A tryptophan on a strand is the most distinctive feature of the site considered here. Its broad, flat, largely nonpolar side chain sits close to leucines, one in a nearby loop and another on a helix, and that helix also carries polar and charged residues. A partner must therefore satisfy greasy and polar surfaces side by side. The target is a methyltransferase small domain-containing protein from Faecalibaculum, and the binder is a nanobody, a single antibody domain that makes contact mostly through three loops, CDR1, CDR2 and CDR3. All structures and binding effects were computed; none was measured.

Target sequence: MTESGLEKKTGPEMEAEKPLRQDWFLDPDRRIWQQPDHFRFNTDTALLAKFMVIRPGETVIDIGTNNGVLLVYADDSHPAFMTGIELLHEPAQVARLNLSVCRSPWEILEQPVQQVMDRKADVVISNPPYFSLRATDRKTPLTLRQQGRAEFHLTLGELCEAASRFLNDGGRFYLVHRPDRLQEILTVLEKHHLIVKRLQLVYDRRDSLCKSLLVEARKNGRTGGLVMEPPLWIGVAAGDGNEERSGDSGCRLGEPDTLAV

Starting nanobody sequence: EVQLVESGGGLVQPGGSLRLSCAASGSISSFELMAWYRQAPGKGRELVAGILSSGNIVYADSVKGRFTISRDNAKNTLYLQMNSLRPEDTAVYYCAFISEGARSPRDDRYWGQGTLVTVSS

The two are predicted to dock like this:
């Protein structure tokens, strides 16, 4: 007697959370599964993807990979290997689903980044720790709040230490972060021998404050020669050229986030 | 190690049905995804249907309502029932098991060799 998954799946409704949804990311042909109740990629994710440079044959580590979208994007550049680090089991599971169609070899490590000691890469990327905040939804909020943020939070110092430890000499670290922490960002990067070489400021509108900061730093890079990229205006175009969806949802640069609207 | 063998492919008329099987040999201690993929000539590999360890089942929009993924735990076998087949479903179909990753080797995907499905009149 064969036990069918039809009986075991007991229909499409999943008891714990809403069904996974497929959204496109910066290209209608790049489809990413996302859990609606978890962190979802946003404008900062798209900005970082377009800002980062990965070359064929390079190795990549994504710290806090969540659903793996940045690694799926990186796969288009034909890296030799991709590592995602994601402490939270549920996002890591979604990341494996998304990475399953990639051509490059990959792995997802479900452990604290501080415990990953035996990995090296030419490129490290990180889209800030939204993933740590979503971990609290799987546990009692009281336990996580009382323990503080250490297990589910990365400080900037911890992030930069890990990035520096993972990078080969001359490798590049890509980060998207809040502009109001610029002084701290530069100080902590330098403390860990990560010398900023490219910086790009992102704005919603002409008269708005800077919304996001895109940073490229090089391990053991020489001080000086910083390139300030032209500012990026994500709300000016109103996203009207590609607003139509064919029943799909997706992410493109120029779409306003909640703050840009 | 885990070895996967797909079977059940073949030539079928539009509107017909096929059932693909993927038998696993070897030990599978834990996994995050058991899935069917397909690759048409000149195209990239796409996910067709998958079962996550959480029990969630996903289907590509192009096959939703026509294909059904299932498994038989006793036989360690994954199935894909394909109904209302169309020429666009012509592809090599692969099964894959993806193991739990935090402490896994750097290559924690297991693939079969593929089985060809051709839908034509």
């Amino acid at each position: 007697m064969t036990e069918s998954g039809l009986e075991k799946k007991t229909g499409p409704e999943m008891e714990a959370e809403k069904p996974l949804r497929q959204d496109w990311f910066l290209d209608p042909d790049r489809r990413i599964w996302q859990q609606p109740d978890h962190f979802r990629f946003n404008t900062d994710t798209a900005l970082l993807a377009k800002f980062m440079v990965i070359r064929p044959g390079e190795t990549v580590i994504d710290i806090g990979t969540n659903n793996g979208v940045l690694l799926v994007y990186a796969d288009d550049s034909h890296p030799a290997f991709m590592t995602g680090i994601e402490l939270l089991h549920e996002p890591a599971q979604v990341a494996r689903l998304n990475l399953s169609v990639c051509r490059s070899p990959w792995e997802i490590l479900e452990q604290p980044v501080q415990q990953v000691m035996d990995r090296k890469a030419d490129v490290v990327i990180s889209n800030p720790p939204y993933f740590s905040l979503r971990a609290t939804d799987r546990k009692t909020p009281l336990t996580l709040r009382q323990q503080g943020r250490a297990e589910f939070h990365l400080t900037l110092g911890e992030l930069c230490e890990a990035a520096s430890r993972f990078l080969n000499d001359g490798g590049r670290f890509y980060l998207v972060h809040r502009p109001d922490r610029l002084q701290e960002i530069l100080t902590v990067l330098e403390k860990h021998h990560l010398i900023v070489k490219r910086l790009q400021l992102v704005y919603d509108r002409r008269d708005s404050l800077c919304k996001s900061l895109l940073v490229e730093a090089r391990k053991n890079g020489r001080t000086g020669g910083l390139v300030m990229e032209p500012p990026l205006w994500i709300g000016v175009a109103a996203g009207d050229g590609n607003e139509e969806r064919s029943g799909d949802s997706g992410c493109r640069l120029g779409e306003p986030d909640t703050l840009a609207v | 190690e885990v070895q996967l063998v797909e079977s059940g492919g073949g030539l079928v008329q539009p509107g017909g049905s096929l059932r693909l099987s993927c038998a696993a040999s070897g030990s599978i201690s834990s996994f995050e995804l058991m899935a069917w993929y397909r690759q048409a000539p000149g195209k990239g590999r796409e996910l067709v249907a998958g079962i996550l360890s959480s029990g969630n089942i996903v289907y590509a929009d192009s096959v939703k309502g026509r294909f059904t993924i299932s498994r038989d735990n006793a036989k360690n076998t994954l199935y894909l029932q394909m109904n209302s087949l169309r020429p666009e479903d012509t592809a090599v179909y692969y099964c894959a098991f993806i193991s739990e990753g935090a402490r896994s080797p750097r290559d924690d995907r297991y693939w079969g060799q593929g089985t060809l499905v051709t839908v034509s009149s």

Numbering simply counts along each chain as shown, not by an antibody scheme. The tryptophan is the target's Trp33, and its leucine neighbors are Leu20 and Leu97. In the starting model, the nanobody's Val58 in CDR2 lay against all three, while Leu47 from the framework reached Trp33 and Leu97. Leu33 in CDR1 also met Leu97. Along the target's helix, Ser53 and Ser54 of CDR2 and Glu32 of CDR1 hydrogen-bonded to Gln93, and framework Tyr37 bonded to Ser100. In CDR3, Ile98 covered parts of Arg96, Ser100 and Trp106. This was the first working design.

The first design carried Asn56Ala + Asp107Asn. Asn56 in CDR2 and Asp107 in CDR3 both lacked a steady contact with the target. The pair was predicted to bind more tightly, so both mutations were kept in the working design. Ala56 still had no lasting contact, but Asn107 now rested against the target's Pro105, while Leu52 lost its contact with Gln93. Removing the negative charge at position 107 may have made that spot easier to settle, though the two mutations were not tested apart.

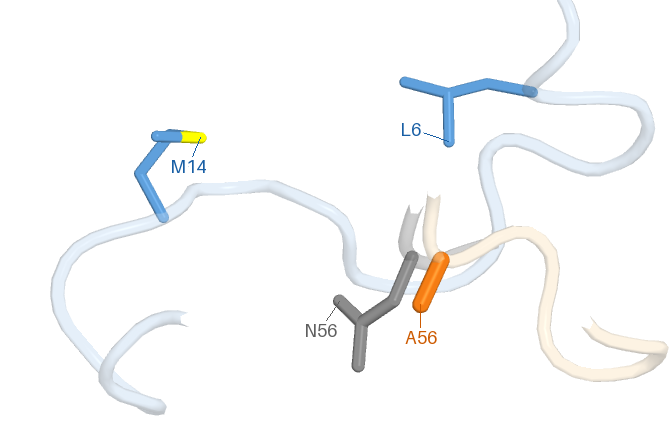
Close-up of Asn56Ala with the target's Leu6 and Met14; the old side chain is gray, the new one orange and the target's residues blue. Here and below, any dashes link polar atoms that lie close in one sampled model; the text follows the consensus of the predictions, so the two can differ.

Next came Val58Phe, in CDR2. Val58 filled a small space beside the target's Leu20, Trp33 and Leu97. With phenylalanine there, the design was predicted to bind far more weakly, and the working design stayed as it was. The model offered no dependable placement for the new side chain, so its contacts cannot be read. Phenylalanine is nonpolar too, so a plausible problem is its size rather than its chemistry.

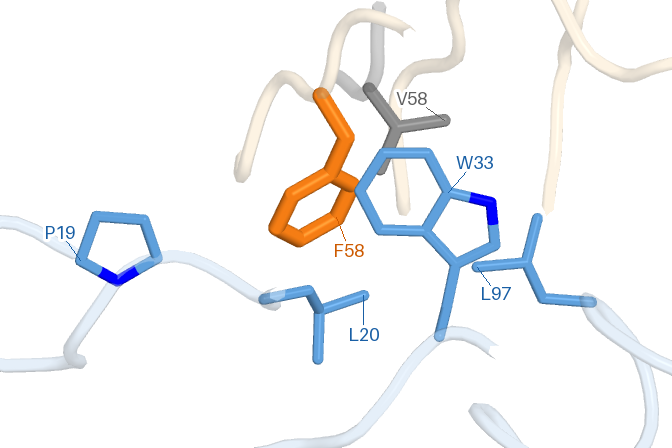
Close-up of Val58Phe with the target's Pro19, Leu20, Trp33 and Leu97.

Tyr59Trp + Arg106Gly changed CDR2 and CDR3 together. Tyr59 only grazed the target's Trp33, whereas Arg106 lay along Phe81. This design was predicted to bind much more weakly than the working design and was set aside. Its binding arrangement could not be modelled with confidence. Glycine has no side chain with which to cover Phe81, which may be part of the cost, but the larger tryptophan at 59 could equally have contributed.

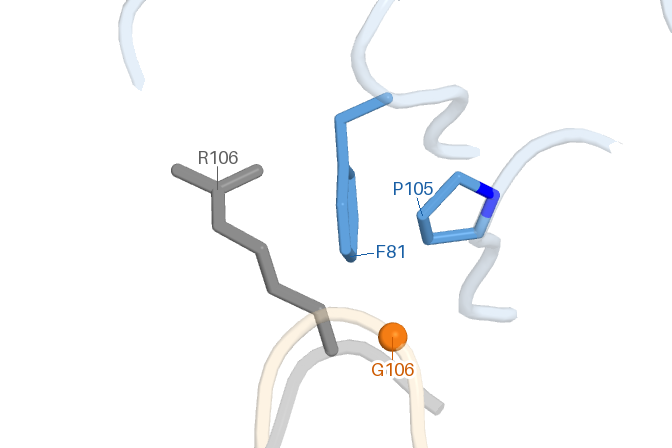
Close-up of Arg106Gly with the target's Phe81 and Pro105.

Two neighbors in CDR2 changed in the following design, Ile51Tyr + Leu52Asn. Ile51 made no steady contact with the target, and Leu52 had only light ones with Leu20, Gln93 and Leu97. The computed result was far weaker binding, so neither mutation was kept. Again, the model gave no trustworthy view of the new contacts. Asparagine is a polar replacement for a leucine that sat near two target leucines, a likely mismatch, yet the added bulk of Tyr51 cannot be ruled out as the cause.

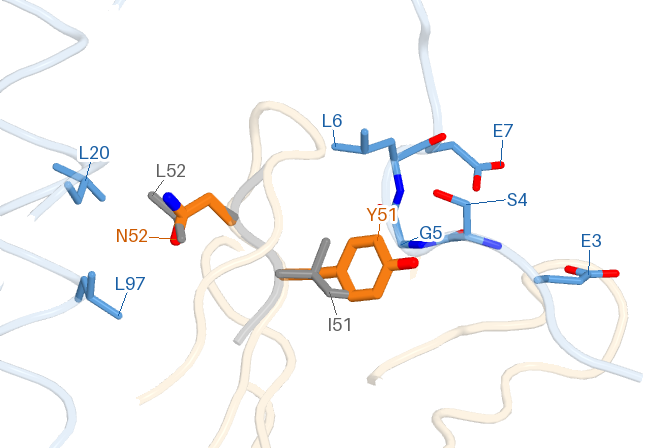
Close-up of Leu52Asn and Ile51Tyr, laid onto the earlier design's pose, with the target's Glu3, Ser4, Gly5, Leu6, Glu7, Leu20 and Leu97.

Arg103Leu tested a charged CDR3 residue on its own. Arg103 made only slight contact with the target's Glu107 and Arg119. Replacing it was predicted to weaken binding greatly, and the working design kept its arginine. No reliable interface emerged for Leu103. The mutation removed a positive charge, but the faint contacts of the old residue do not explain so large a drop.

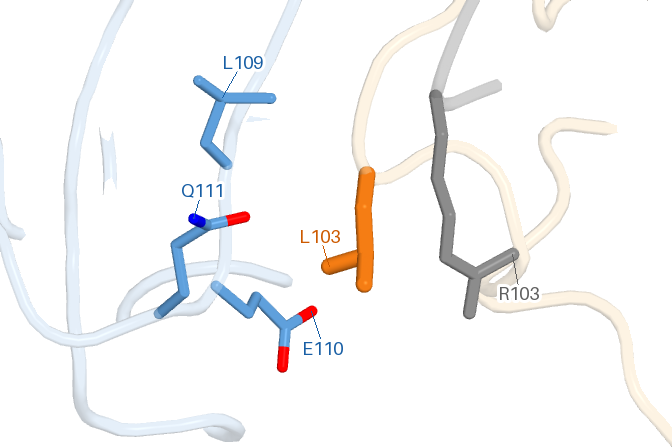
Close-up of Arg103Leu with the target's Leu109, Glu110 and Gln111.

In Ile98Leu, one nonpolar CDR3 side chain replaced another of the same size but different branching. Ile98 rested against the target's Ser100 and Trp106. The leucine design was predicted to bind more tightly, and Leu98 joined the working design. Leu98 kept its contact with Trp106 but no longer met Ser100 steadily. The nonpolar match to the tryptophan survived; beyond that, the contacts do not show where the gain came from.

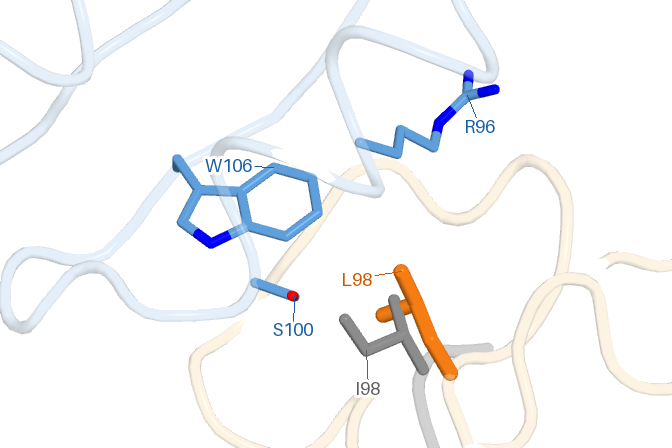
Close-up of Ile98Leu with the target's Arg96, Ser100 and Trp106.

Ser53Arg + Ile57Leu returned to CDR2. Ser53 hydrogen-bonded to the target's Gln93, while Ile57 had no steady contact. Predicted binding was essentially unchanged, and the working design kept Ser53 and Ile57. Arg53 merely skimmed Gln93, and Leu57 found no lasting partner. Gln93 is uncharged, so arginine's positive charge had no opposite charge to meet there, which may be why the longer side chain brought no evident benefit.

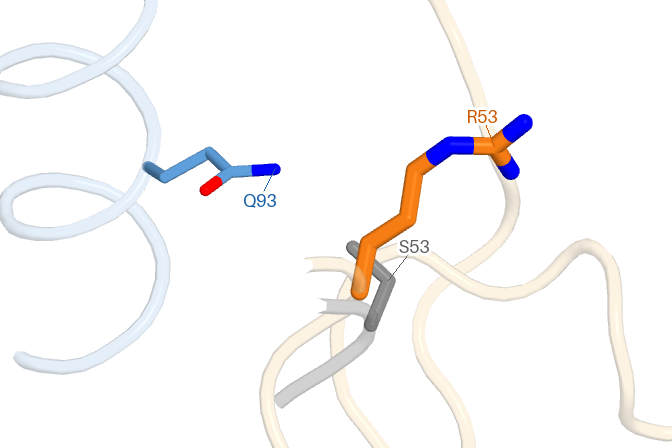
Close-up of Ser53Arg with the target's Gln93.

Glu32Val + Val58Leu joined a CDR1 mutation to one in CDR2. Glu32 formed a salt bridge with the target's Arg96, and Val58 still lay against Leu20, Trp33 and Leu97. Together the mutations were predicted to make binding weaker, so both were dropped. The binder shifted on the target. Val32 still touched Arg96 but could not form a salt bridge, and Leu58 met the same three residues as valine had. Loss of the charge pairing is a reasonable suspect, though the design does not separate it from the larger side chain at 58.

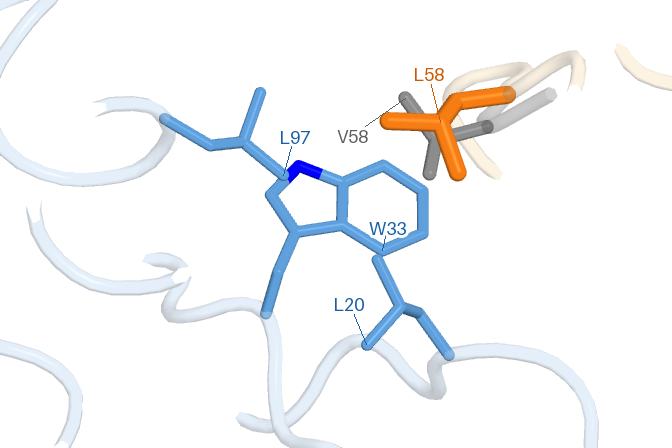
Close-up of Val58Leu with the target's Leu20, Trp33 and Leu97.

Leu33Ile was a single mutation in CDR1, where Leu33 rested on the target's Leu97. The model predicted tighter binding, and Ile33 entered the working design. With a shift of the binder, Ile33 touched both Arg96 and Leu97, and Leu52 gained contact with Leu97 as well. Since both side chains are nonpolar and equal in size, the different branching may simply have suited this surface better.

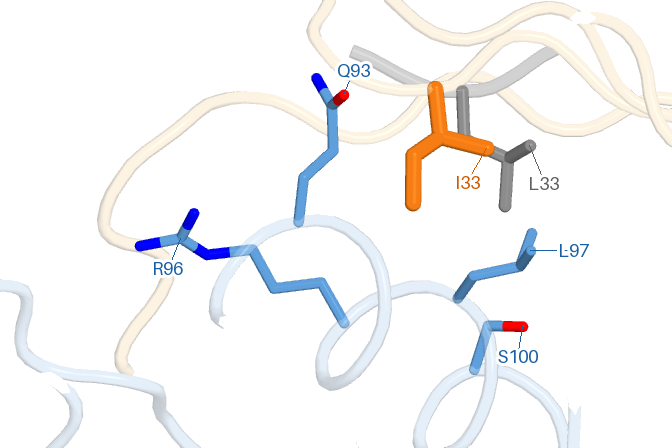
Close-up of Leu33Ile with the target's Gln93, Arg96, Leu97 and Ser100.

Val58Ile then lengthened the CDR2 side chain by a single carbon. The valine was in contact with the target's Leu20, Trp33 and Leu97. Isoleucine was predicted to bind more weakly, leaving the working design with Val58. The binder moved, Ile58 kept Leu20 and Leu97 but lost steady contact with Trp33, and Leu52 lost Leu97. Even this small addition of bulk may have been awkward in the space beside the tryptophan.

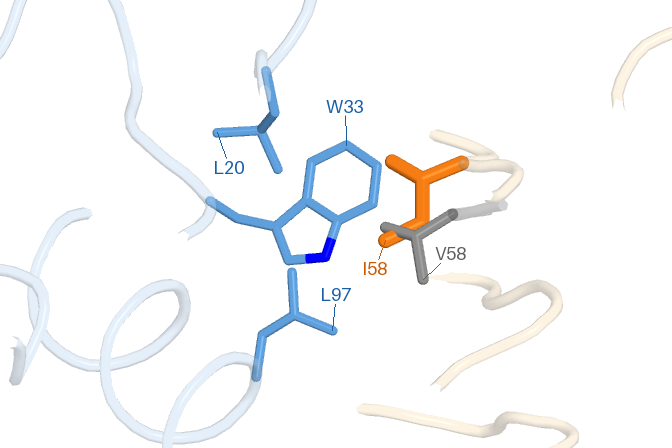
Close-up of Val58Ile with the target's Leu20, Trp33 and Leu97.

Ser54Tyr placed a large aromatic side chain in CDR2 where a small polar one had only brushed the target's Gln93. The prediction was far weaker binding, and Ser54 stayed. Yet Tyr54 made more contacts than serine: it lay against Lys18, Glu90 and Gln93 and hydrogen-bonded to Gln35. The binder shifted, and Leu52 exchanged Leu97 for Val94. Tyrosine's bulk may have forced that rearrangement, at a cost its new contacts did not repay.

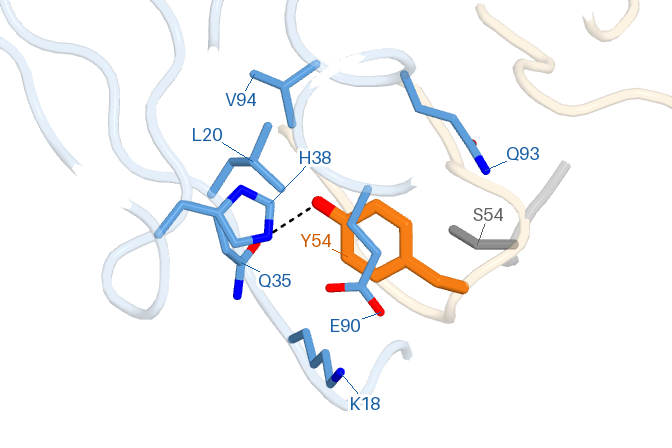
Close-up of Ser54Tyr with the target's Lys18, Leu20, Gln35, His38, Glu90, Gln93 and Val94.

Val58Gly + Pro105Gly removed side chains from both CDR2 and CDR3. Val58 still covered the target's Leu20, Trp33 and Leu97, while the binder's Pro105 rested on the target's own Pro105. This design was predicted to bind more tightly, and both glycines passed into the working design. Gly58 only lightly touched Leu20 and Trp33, and Gly105 had no steady contact. After a shift, however, Leu52 met Leu20, Ser54 met Glu90 and Ala56 met Lys18. Less bulk may have let the neighboring residues come closer, but the share due to each glycine is unknown.

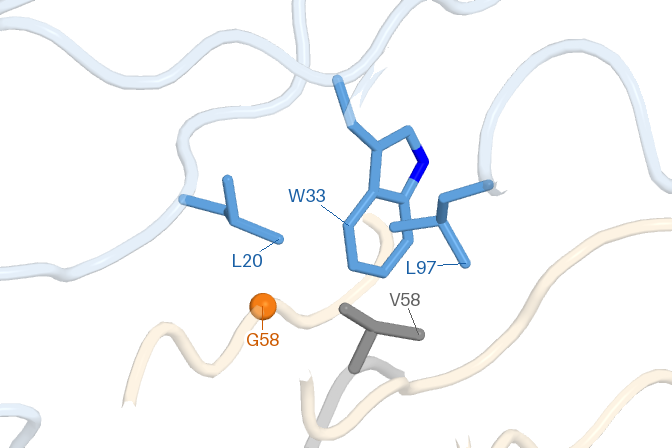
Close-up of Val58Gly with the target's Leu20, Trp33 and Leu97.

Ala56Glu + Leu98Tyr altered CDR2 and CDR3. Ala56 now lay against the target's Lys18 and Leu20, and Leu98 had slight contacts with Arg96, Ser100 and Trp106. The pair was predicted to bind far more weakly, so the working design kept alanine and leucine. Glu56 touched Lys18, Leu20 and Gln35 but brought its negative charge near that of Glu90. Tyr98 rested on Arg96 and Trp106. Elsewhere, Glu32 gave up its salt bridge with Arg96 for a hydrogen bond to Gln93, and Ser54 lost Glu90. Repulsion between Glu56 and Glu90 may have hurt, though Tyr98 could share the blame.

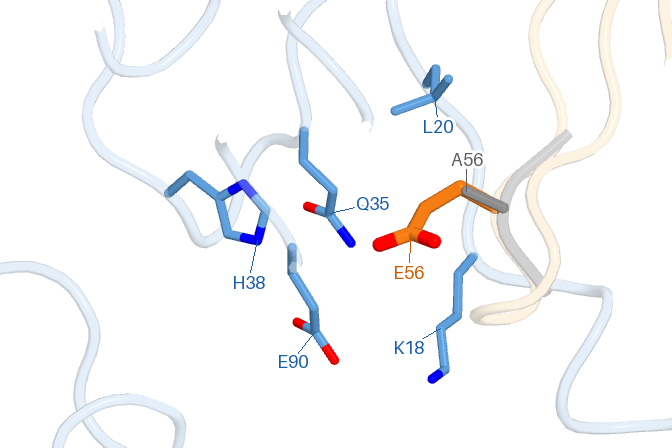
Close-up of Ala56Glu with the target's Lys18, Leu20, Gln35, His38 and Glu90.

Ile51Thr + Gly101Gln changed two residues, one in CDR2 and one in CDR3, that lacked steady contact with the target. Binding was predicted to be about as strong as before, and neither mutation was adopted. The binder shifted somewhat, but Thr51 and Gln101 also made no lasting contacts. That fits the small effect, since neither position seems to meet the target directly.

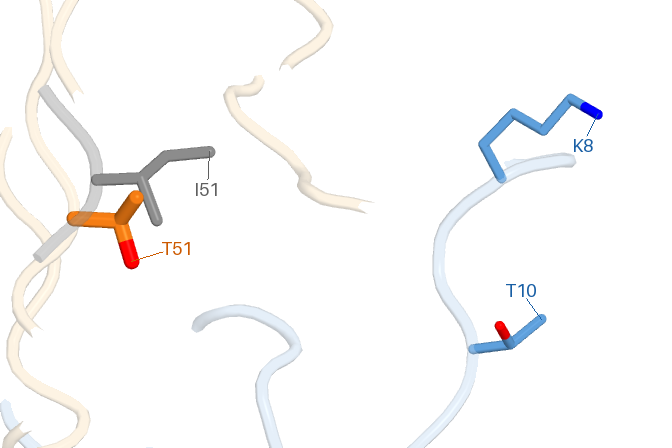
Close-up of Ile51Thr with the target's Lys8 and Thr10.

Gly58Asn put a polar side chain back at position 58, where glycine had only lightly touched the target's Leu20 and Trp33. The design was predicted to bind far more weakly, and Gly58 remained. No dependable arrangement was found for Asn58. Its added size and polarity both seem poorly suited to a spot beside a leucine and a tryptophan.

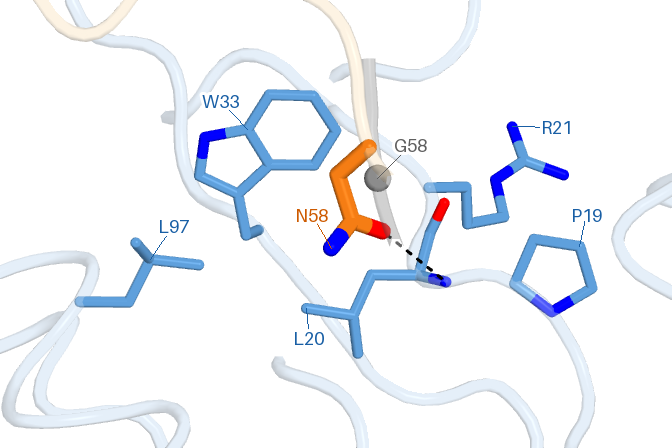
Close-up of Gly58Asn with the target's Pro19, Leu20, Arg21, Trp33 and Leu97.

The best design overall was therefore the working design carrying Leu33Ile + Asn56Ala + Val58Gly + Ile98Leu + Pro105Gly + Asp107Asn. It was predicted to bind far more tightly than the starting nanobody, with a confidently modelled interface.

Final nanobody sequence: EVQLVESGGGLVQPGGSLRLSCAASGSISSFEIMAWYRQAPGKGRELVAGILSSGAIGYADSVKGRFTISRDNAKNTLYLQMNSLRPEDTAVYYCAFLSEGARSGRNDRYWGQGTLVTVSS

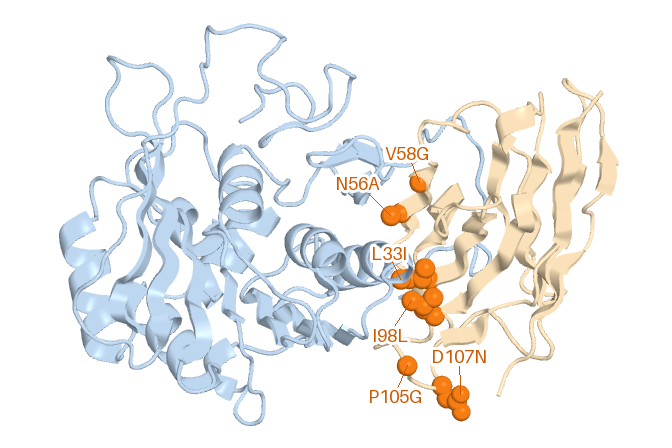
The whole final complex, with the target in pale blue, the binder in pale orange and the side chains that differ from the start as orange spheres.

For this target, the predictions favor a nonpolar center with polar and charged contacts around it. Ile33 meets the target's Arg96 and Leu97, framework Leu47 meets Trp33 and Leu97, and Leu52 reaches Leu20, Gln93, Val94 and Leu97. Leucine at 98 was favored over isoleucine. Asparagine at 52 and tyrosine at 98 appeared only in weaker designs, but each came with another mutation.

Position 58 calls for restraint. Phenylalanine and isoleucine each did worse than valine, and asparagine did much worse than glycine. Glycine itself was favored only alongside Pro105Gly, so its own contribution remains open. Nearby, the predictions favor small residues: Ser54, which bonds to Gln93 and touches Glu90, and Ala56, which lies against Lys18 and Leu20. Tyrosine at 54 was costly despite its added contacts. Glutamate at 56 is best avoided near Glu90, although that evidence is shared with Leu98Tyr. Ser53 bonds to Gln93, but arginine there, tested with Ile57Leu, made little difference.

Around this center, a negative charge at 32 suits the target's Arg96, though its loss was tested only with Val58Leu. Tyr37 bonds to Ser100, Asp61 pairs with Arg31, and Arg109 rests on Trp106; none of these three was varied. Arg103 also merits keeping, even though its contacts do not explain why. Overall, the predictions favor compact side chains near Trp33, nonpolar ones against Leu97 and Trp106, and charges placed opposite their partners, with added bulk treated cautiously even when it brings new contacts.